# Antibody variants against an HxlR family regulator

The target is a DNA-binding HxlR family transcriptional regulator from Bacteroidota.

Target sequence: MKKENSTNSINSQYLLNTCDFNYVLQLISGRWKSQIIFSIAHGNNRFSLIKNDLENISDQVLGRQLKMLEKEGIIERAEISETIPKGIKYTFTQKADSLIPLLRQLCYWGGQNRLTE

Starting antibody Fv, numbered sequentially along each chain: VH: EVQLVESGAEVKKPGSSVKVSCKASGGIFINFTISWVRQAPGQGLEWMGRIFLMFNDTRYAQKFQGRVTITADESTSTAYMELSSLRSEDTAVYYCARLGNYRDDDPKDYWGQGTTVTVSS VL: QSALTQPASVSGSLGQSVTISCTGTSSLNLGLLPVSWYQQHPGKAPNLMIYDSKRASGVSNRFSGSKSGNTASLTISGLQAEDEADYYCSSKGARNRVVFGGGTKLTVL

The two are predicted to dock like this:
């Protein structure tokens, strides 16, 4: 968990203010954001499905990360009207749809260039 | 309409390897998760592993970890499953499948026709 | 052994109803996870009947899925001879791994 003025918080603000690539790094950085994005891309569109997919993420952490991704315009929430109480599903926004192919190319580059033993 | 067509039947000796192919047509291949499921004679379905093409992400069932390799070739829209160190108990029908997921409003499964692999001396 | 437990066999008479159960584990909690049901006739690939407790497209309304706690159920009403087959439940584990139940042979008397 990050405090408002922690070292991580200050470094994050610096990255946002320097260049557009650093904005992208901040957008996807951290232990969980990219994993959540990949999980949603895989079809896990409900809190319980994402939590099950990611192993060892707490409800509090997942909830916070999803809220951050929503605030950044990567995902949006919709109510599932057929449930009582109504469930929530998460879908990618149009902004995220243009980002996903770029992330895929980074994964391809990583696979081609990582050192394996 | 998505179709999955597997390679033909194979007869293998113990200790060798087999590589089964699964050619997809229709749909957008990079959006697929391709699973491999086998079924020994008179036995149930056994999930072996899957590849999520979008991020080149593979996972294997613990039983097969170390013996199975799942890959894909986007240029030919073909997934592969290779099982090494074959034993007689690996005799089975091997299916590739694109199993439905929750993003689809009306998800459907697509299964290959099955590839019979016989391991005998 | 599978993390999803099904009875090995069930039977029912023509026109009656049968229910096939599928029970998860503490780590594979079917109350929180989608459950799929497959029908398999001999020599054929499995056919999806139910996903996330809803009928797959084109499946007869004689087939229904439900869940209570950590147990999912497939109910087949108005049994017909062609319903004689093997039935598998399935759900997702971590990292979108897939788990199948051990299967249930349905005999129509």
């Amino acid at each position: 968990m990050k405090k408002e003025n922690s070292t991580n918080s200050i470094n994050s603000q610096y990255l946002l203010n320097t260049c557009d690539f650093n904005y992208v790094l901040q957008l996807i950085s951290g232990r969980w954001k990219s994993q959540i994005i990949f999980s949603i891309a895989h079809g896990n569109n409900r809190f319980s499905l994402i939590k099950n997919d990611l192993e060892n993420i707490s409800d509090q952490v997942l909830g916070r990360q999803l809220k951050m991704l929503e605030k950044e315009g990567i995902i949006e929430r919709a109510e599932i009207s057929e449930t009582i109480p109504k469930g929530i599903k998460y879908t990618f926004t149009q902004k995220a749809d243009s980002l996903i192919p770029l992330l895929r190319q980074l994964c391809y580059w990583g696979g081609q260039n990582r050192l394996t033993e | 309409e998505v179709q999955l067509v597997e390679s033909g039947a194979e007869v293998k000796k113990p200790g060798s390897s087999v590589k089964v192919s699964c050619k997809a047509s229709g749909g957008i291949f990079i959006n697929f998760t391709i699973s491999w499921v086998r079924q020994a004679p008179g036995q149930g379905l056994e999930w072996m592993g899957r590849i999520f093409l979008m991020f080149n992400d593979t996972r294997y069932a613990q039983k097969f970890q170390g013996r199975v390799t799942i890959t894909a070739d986007e240029s030919t829209s073909t997934a592969y499953m290779e099982l090494s160190s074959l034993r007689s108990e690996d005799t089975a029908v091997y299916y590739c499948a694109r199993l439905g997921n929750y993003r689809d409003d009306d998800p459907k499964d697509y299964w290959g026709q099955g590839t019979t692999v016989t391991v005998s001396s | 052994q599978s993390a999803l437990t099904q009875p090995a066999s069930v039977s029912g008479s023509l026109g009656q109803s049968v229910t096939i159960s599928c029970t998860g584990t503490s780590s594979l909690n079917l109350g929180l996870l989608p459950v799929s049901w497959y029908q398999q006739h001999p020599g054929k690939a499995p056919n999806l009947m139910i996903y996330d407790s809803k009928r797959a497209s084109g499946v007869s309304n004689r087939f229904s899925g439900s869940k209570s706690g950590n147990t999912a159920s497939l109910t087949i009403s108005g049994l017909q001879a062609e319903d004689e087959a093997d039935y598998y439940c399935s759900s997702k584990g971590a990292r979108n791994r897939v788990v199948f139940g051990g299967g249930t042979k349905l005999t129509v008397l």

Every structure and binding outcome here comes from computing and assessing models of the complex, not from measurement.

## CDR3 loops and their neighbors around target A41 to D53

True or false: heavy R103I with light G93R weakens binding?

Prediction: False; binding barely shifts. Heavy R103 rests against target A41 and G43 and hydrogen-bonds to the A41 backbone, while isoleucine makes no lasting contact. Light G93's backbone bond to target N52 dwindles to a graze. These contacts appear dispensable, but the starting design remains the running best.

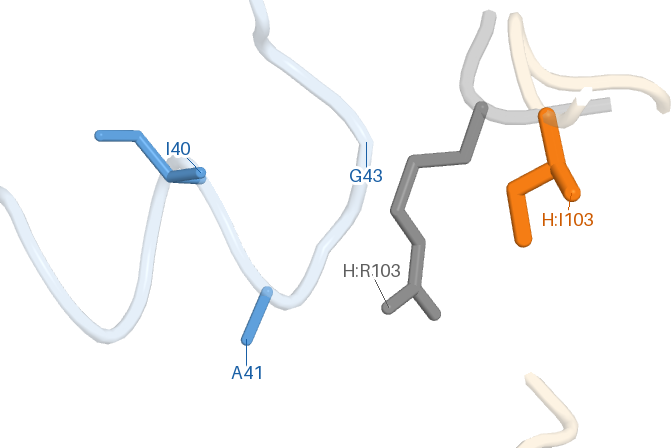
Heavy R103I, with the old side chain gray, the new one orange, and target I40, A41 and G43 blue. These views use one predicted model apiece and draw its polar contacts as dashes; only those that persist from model to model count as bonds in the text.

Should I expect light P34Q/N96R to leave binding intact, or change it?

Prediction: Change it, much for the worse. Light P34 sits against target L49, and light N96 hydrogen-bonds to target H42, N44 and D53. The variant cannot be placed reliably, so crowding by the longer side chains is only a guess.

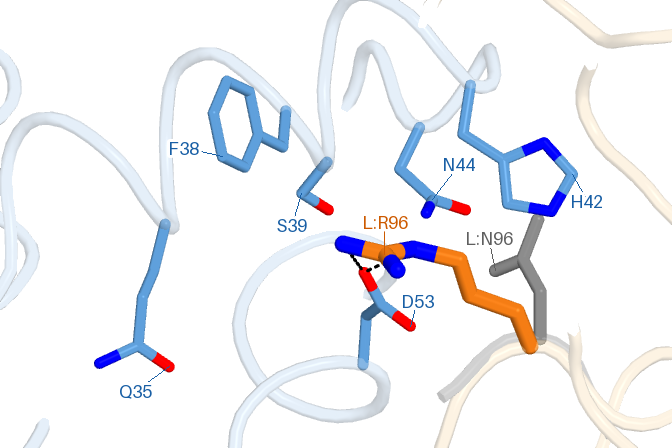
Light N96R near target H42, N44 and D53.

Can I order light L33E/G93I without worrying about losing binding?

Prediction: No, binding likely drops sharply. Light L33 and G93 both meet target N52, and no dependable complex emerges once they change. Position 93 has already tolerated arginine, which suggests trouble from isoleucine's branching or the new charge at 33.

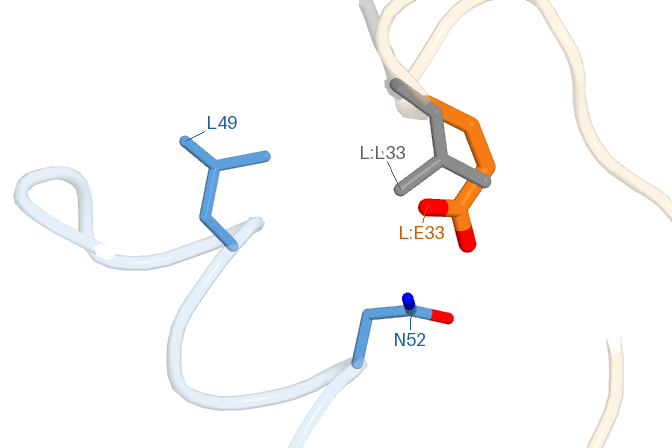
Light L33E, overlaid on the earlier design's pose, beside target L49 and N52.

Is the heavy R50P/R103L variant an improvement over the running best?

Prediction: No, it's a step backward. Heavy R50 touches target H42, and heavy R103 touches target A41 and G43; their replacements' contacts are uncertain. Since 103 has accepted isoleucine, the likelier cause is proline, which restricts the backbone.

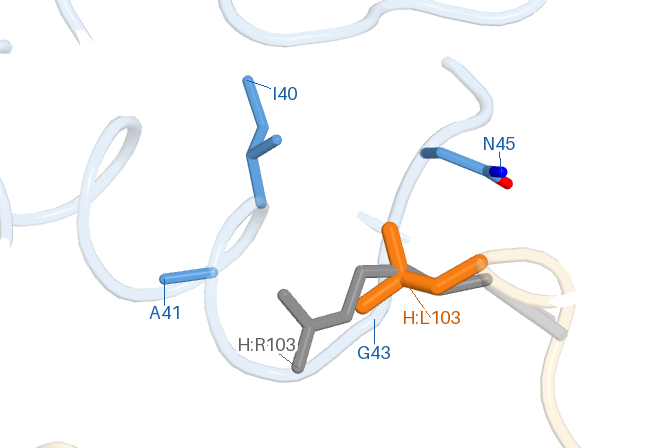
Heavy R103L near target A41, G43 and N45.

True or false: light K54T/N96H makes a weaker binder?

Prediction: True, far weaker. Light K54 has no stable target contact, so suspicion falls on light N96. A histidine ring may not fit where asparagine bonds to target H42 and N44, though the model is too uncertain to show this.

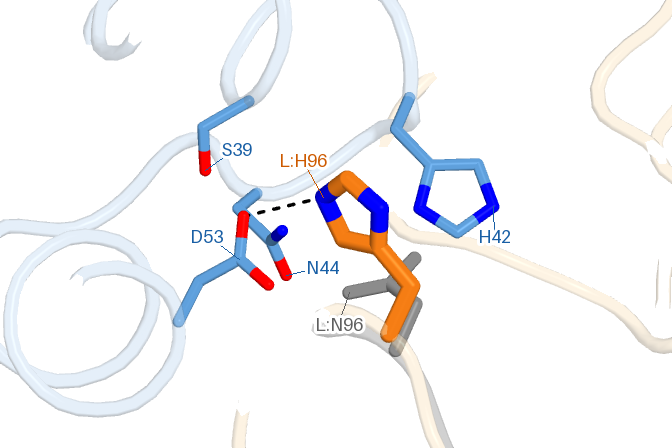
Light N96H among target S39, H42, N44 and D53.

Should I expect light L32F/N96D to preserve binding, or change it?

Prediction: Preserve it. Light 32 bonds to target S48 through its backbone with either side chain. Light D96, shaped like asparagine, keeps the bonds to target H42 and N44 but brings a like charge near target D53. A new salt bridge from heavy R59 to that aspartate may compensate. The running best is unchanged.

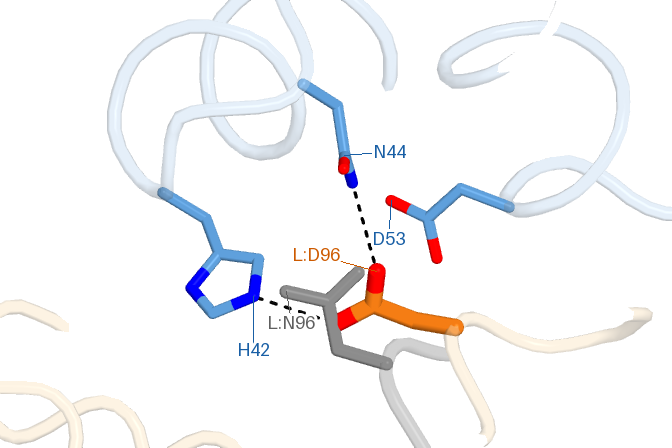
Light N96D beside target H42, N44 and D53.

## Contacts around target A41, H42 and L49

Can I order heavy F52L with light D52M without risking binding?

Prediction: No, expect a large loss. Heavy F52 lies against target A41 and H42, and light D52 forms a salt bridge with target R46. Losing either the ring or the charge could matter, and there is no trustworthy structure to separate them.

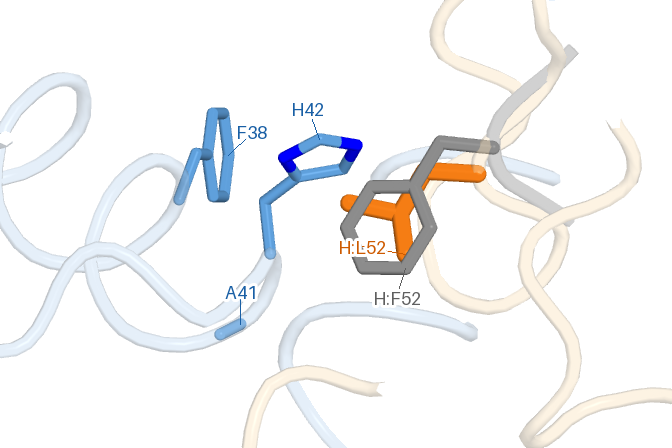
Heavy F52L near target F38, A41 and H42.

Does heavy F55Y with light R95S improve on the running best?

Prediction: No, it's a long step backward. Heavy F55 nestles among target F38, A41, L103, R104 and C107, while light R95 bonds to target Q35, D53 and L54. The new arrangement is unresolved, but tyrosine's hydroxyl may suit that largely nonpolar pocket poorly, and serine lacks arginine's reach.

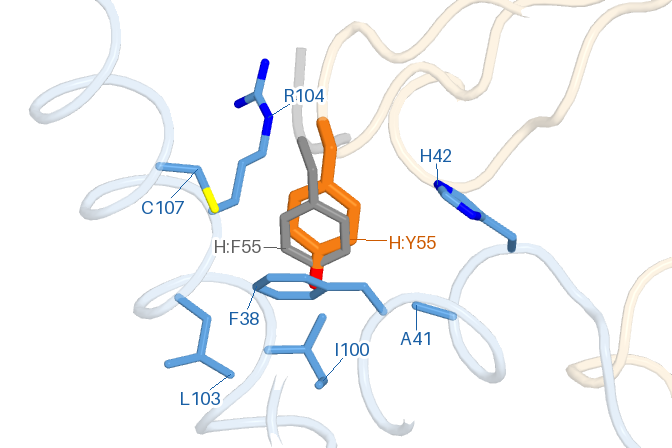
Heavy F55Y among target F38, A41, L103, R104 and C107.

True or false: heavy F52N with light N96Y weakens binding?

Prediction: True, severely. Both original residues press on target H42, and the variant finds no convincing placement. Removing a ring from one of the histidine's neighbors and adding one to another plausibly spoils the fit.

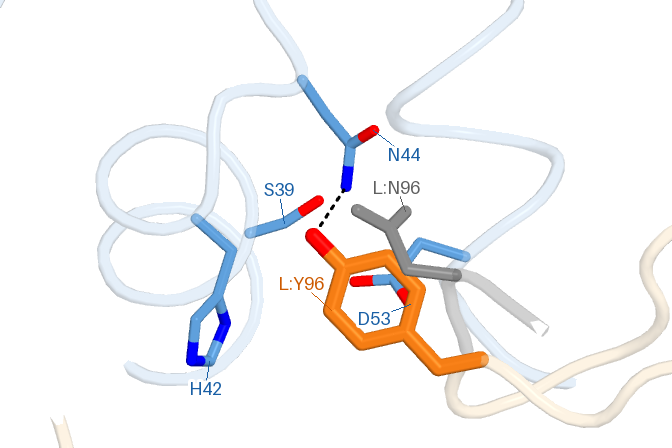
Light N96Y near target H42, N44 and D53.

Should I expect heavy T33V with light P34L to leave binding intact, or change it?

Prediction: Change it, greatly for the worse. Heavy T33 hydrogen-bonds to target H42, which valine's side chain cannot do. Leucine is bulkier than light P34 and might sit poorly against target L49. Without a reliable model, both explanations are tentative.

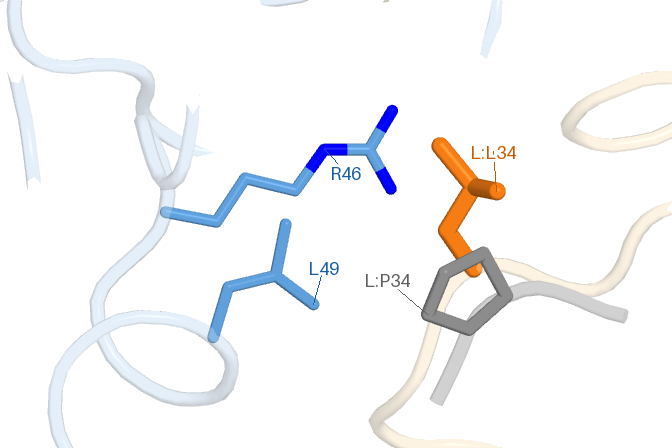
Light P34L beside target R46 and L49.

Can I order heavy Y102N with light N96S without fear of losing binding?

Prediction: Yes, binding should improve. Heavy N102 keeps tyrosine's backbone bond to target N45 and its contact with target L49, and its amide adds a second bond to N45. Light S96 leaves target H42 and N44 to bond with target N52 and D53, while heavy R59 gains a salt bridge to the latter. Either substitution could be responsible, and both enter the running best.

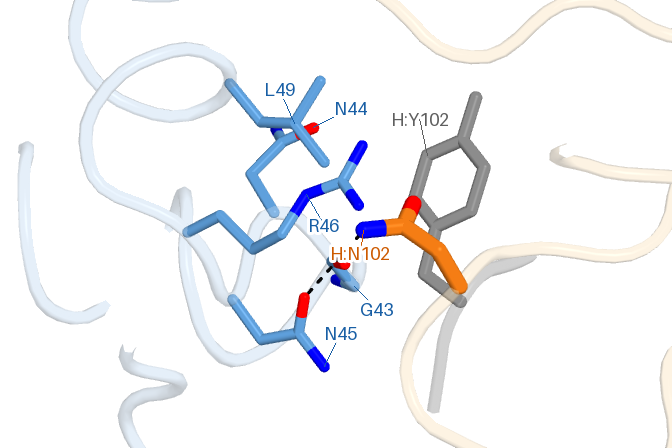
Heavy Y102N near target N45, R46 and L49.

Is heavy T33K with light L33S an improvement over the running best?

Prediction: No, it's a major setback. A long, charged lysine may not fit where heavy T33 meets target H42, and serine offers less surface than light L33 to target N52. The new contacts cannot be assigned with confidence.

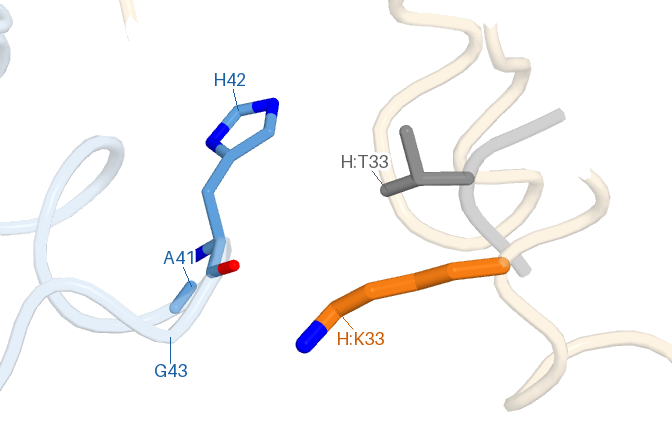
Heavy T33K beside target A41, H42 and G43.

## Heavy CDR2 and the helix bearing target R104

True or false: heavy M54E/R59K makes a weaker binder?

Prediction: True, it becomes weaker. Heavy K59 preserves the salt bridge to target D53. Heavy E54 still touches target R104, but loses methionine's backbone bond to it and forms no salt bridge. Despite the nearby positive charge, this position may prefer a nonpolar side chain.

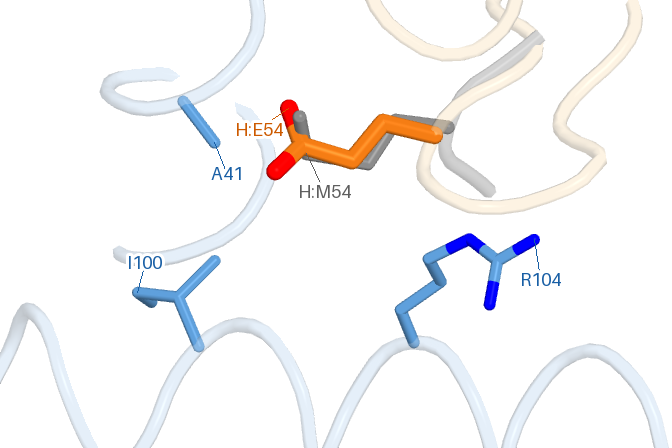
Heavy M54E near target A41, I100 and R104.

Should I expect heavy N56F with light S96N to leave binding as it is, or change it?

Prediction: Change it, for the better. Heavy N56 has no persistent contact, whereas phenylalanine lies against target R104, C107 and Y108. Restored light N96 regains target H42 and N44, and heavy R59's salt bridge disappears. The added aromatic packing plausibly helps, although its effect is not isolated. Both substitutions carry forward.

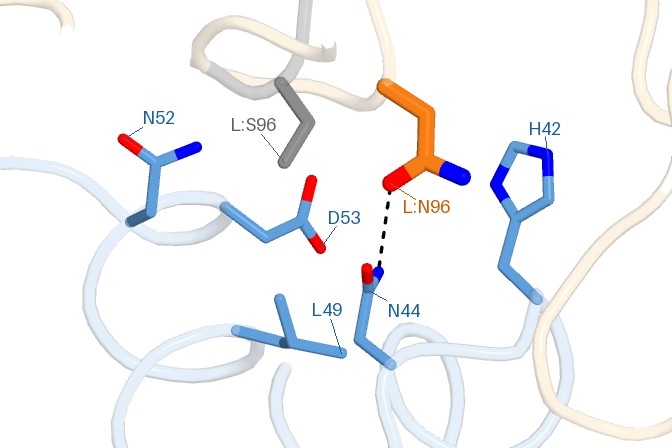
Light S96N among target H42, N44, N52 and D53.

Can I order heavy L53I/M54L without sacrificing binding?

Prediction: Yes, binding should strengthen. Both positions keep their backbone bonds to target R104, and heavy L54 adds contact with target I100. Leucine against isoleucine may extend the hydrophobic patch. The pair joins the running best.

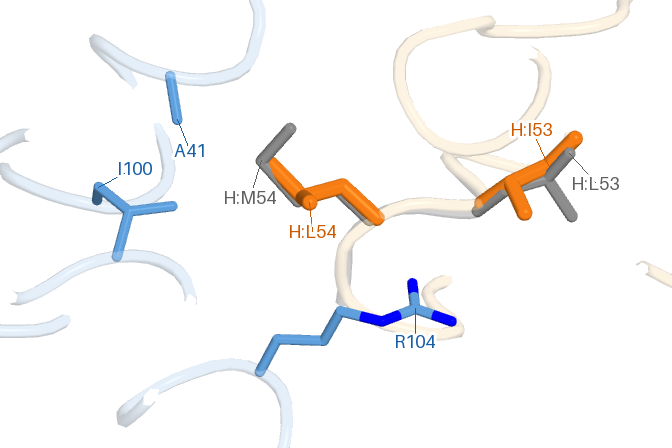
Heavy L53I/M54L beside target A41, I100 and R104.

## Target H42 and the edge near Q35

Does heavy R50Y with light R95H improve on the running best?

Prediction: No, it's on par. Heavy Y50 touches target H42 as arginine does. Light H95 keeps the backbone bonds to target D53 and trades a hydrogen bond with target Q35 for one with target E55, apparently an even exchange. Neither substitution is kept.

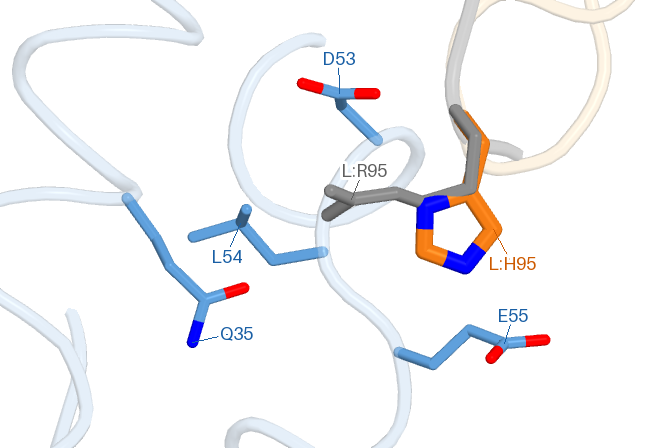
Light R95H near target Q35, D53 and E55.

True or false: heavy T33I with light R95Q weakens binding?

Prediction: True, binding weakens. Heavy I33 still touches target H42 but loses the hydrogen bond, and heavy R50 loses contact with that histidine. Light Q95 retains the backbone bonds to target D53 but gives up target Q35. Either missing hydrogen bond could explain the decline.

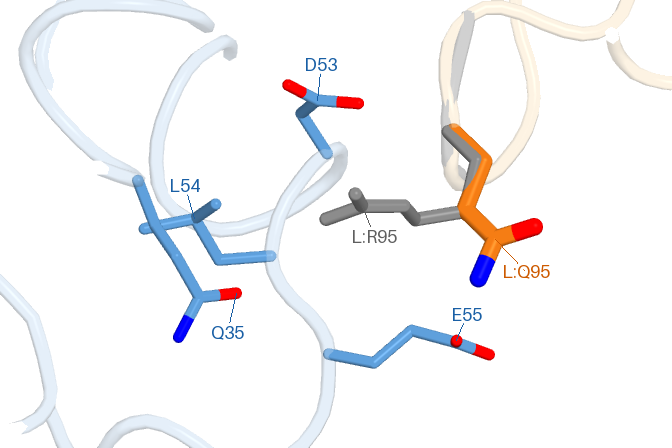
Light R95Q beside target Q35, D53, L54 and E55.

## The whole interface

The overall best design carries heavy L53I/M54L/N56F/Y102N, with the light chain back at its starting sequence. Its interface is modelled confidently, and it is predicted to bind far better than the start.

Final sequence: VH: EVQLVESGAEVKKPGSSVKVSCKASGGIFINFTISWVRQAPGQGLEWMGRIFILFFDTRYAQKFQGRVTITADESTSTAYMELSSLRSEDTAVYYCARLGNNRDDDPKDYWGQGTTVTVSS VL: QSALTQPASVSGSLGQSVTISCTGTSSLNLGLLPVSWYQQHPGKAPNLMIYDSKRASGVSNRFSGSKSGNTASLTISGLQAEDEADYYCSSKGARNRVVFGGGTKLTVL

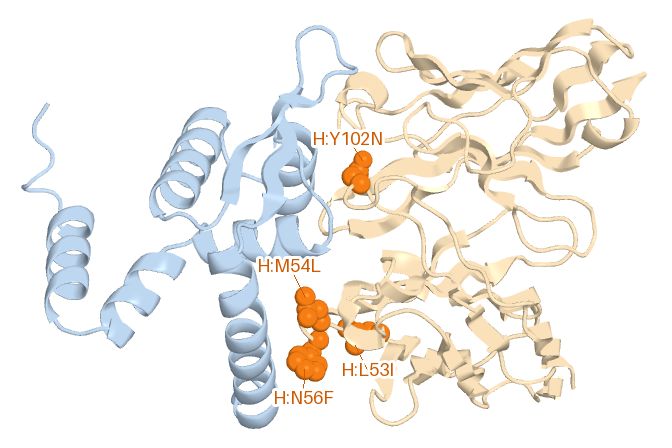
The final complex, with the target pale blue, the binder pale orange, and side chains that differ from the start as orange spheres.

The predictions favor nonpolar packing along target I100 to Y108: leucine at heavy 54 and phenylalanines at heavy 55 and 56. Salt bridges persist from heavy E74 to target R104 and from light D52 to target R46, and a compact asparagine at heavy 102 appears to suit target N45.

Around target H42, they favor threonine's hydroxyl at heavy 33, an aromatic ring at heavy 52 and a small polar residue at light 96. Light L33 and P34 seem worth keeping against target N52 and L49, as does a hydrogen-bonding arginine or histidine at light 95. Heavy 103 and light 32 look more forgiving.

They argue against bulky residues at light 96, polar ones at light 33, proline at heavy 50, glutamate at heavy 54 and tyrosine at heavy 55. Because every variant changes two residues, each of these preferences remains an inference.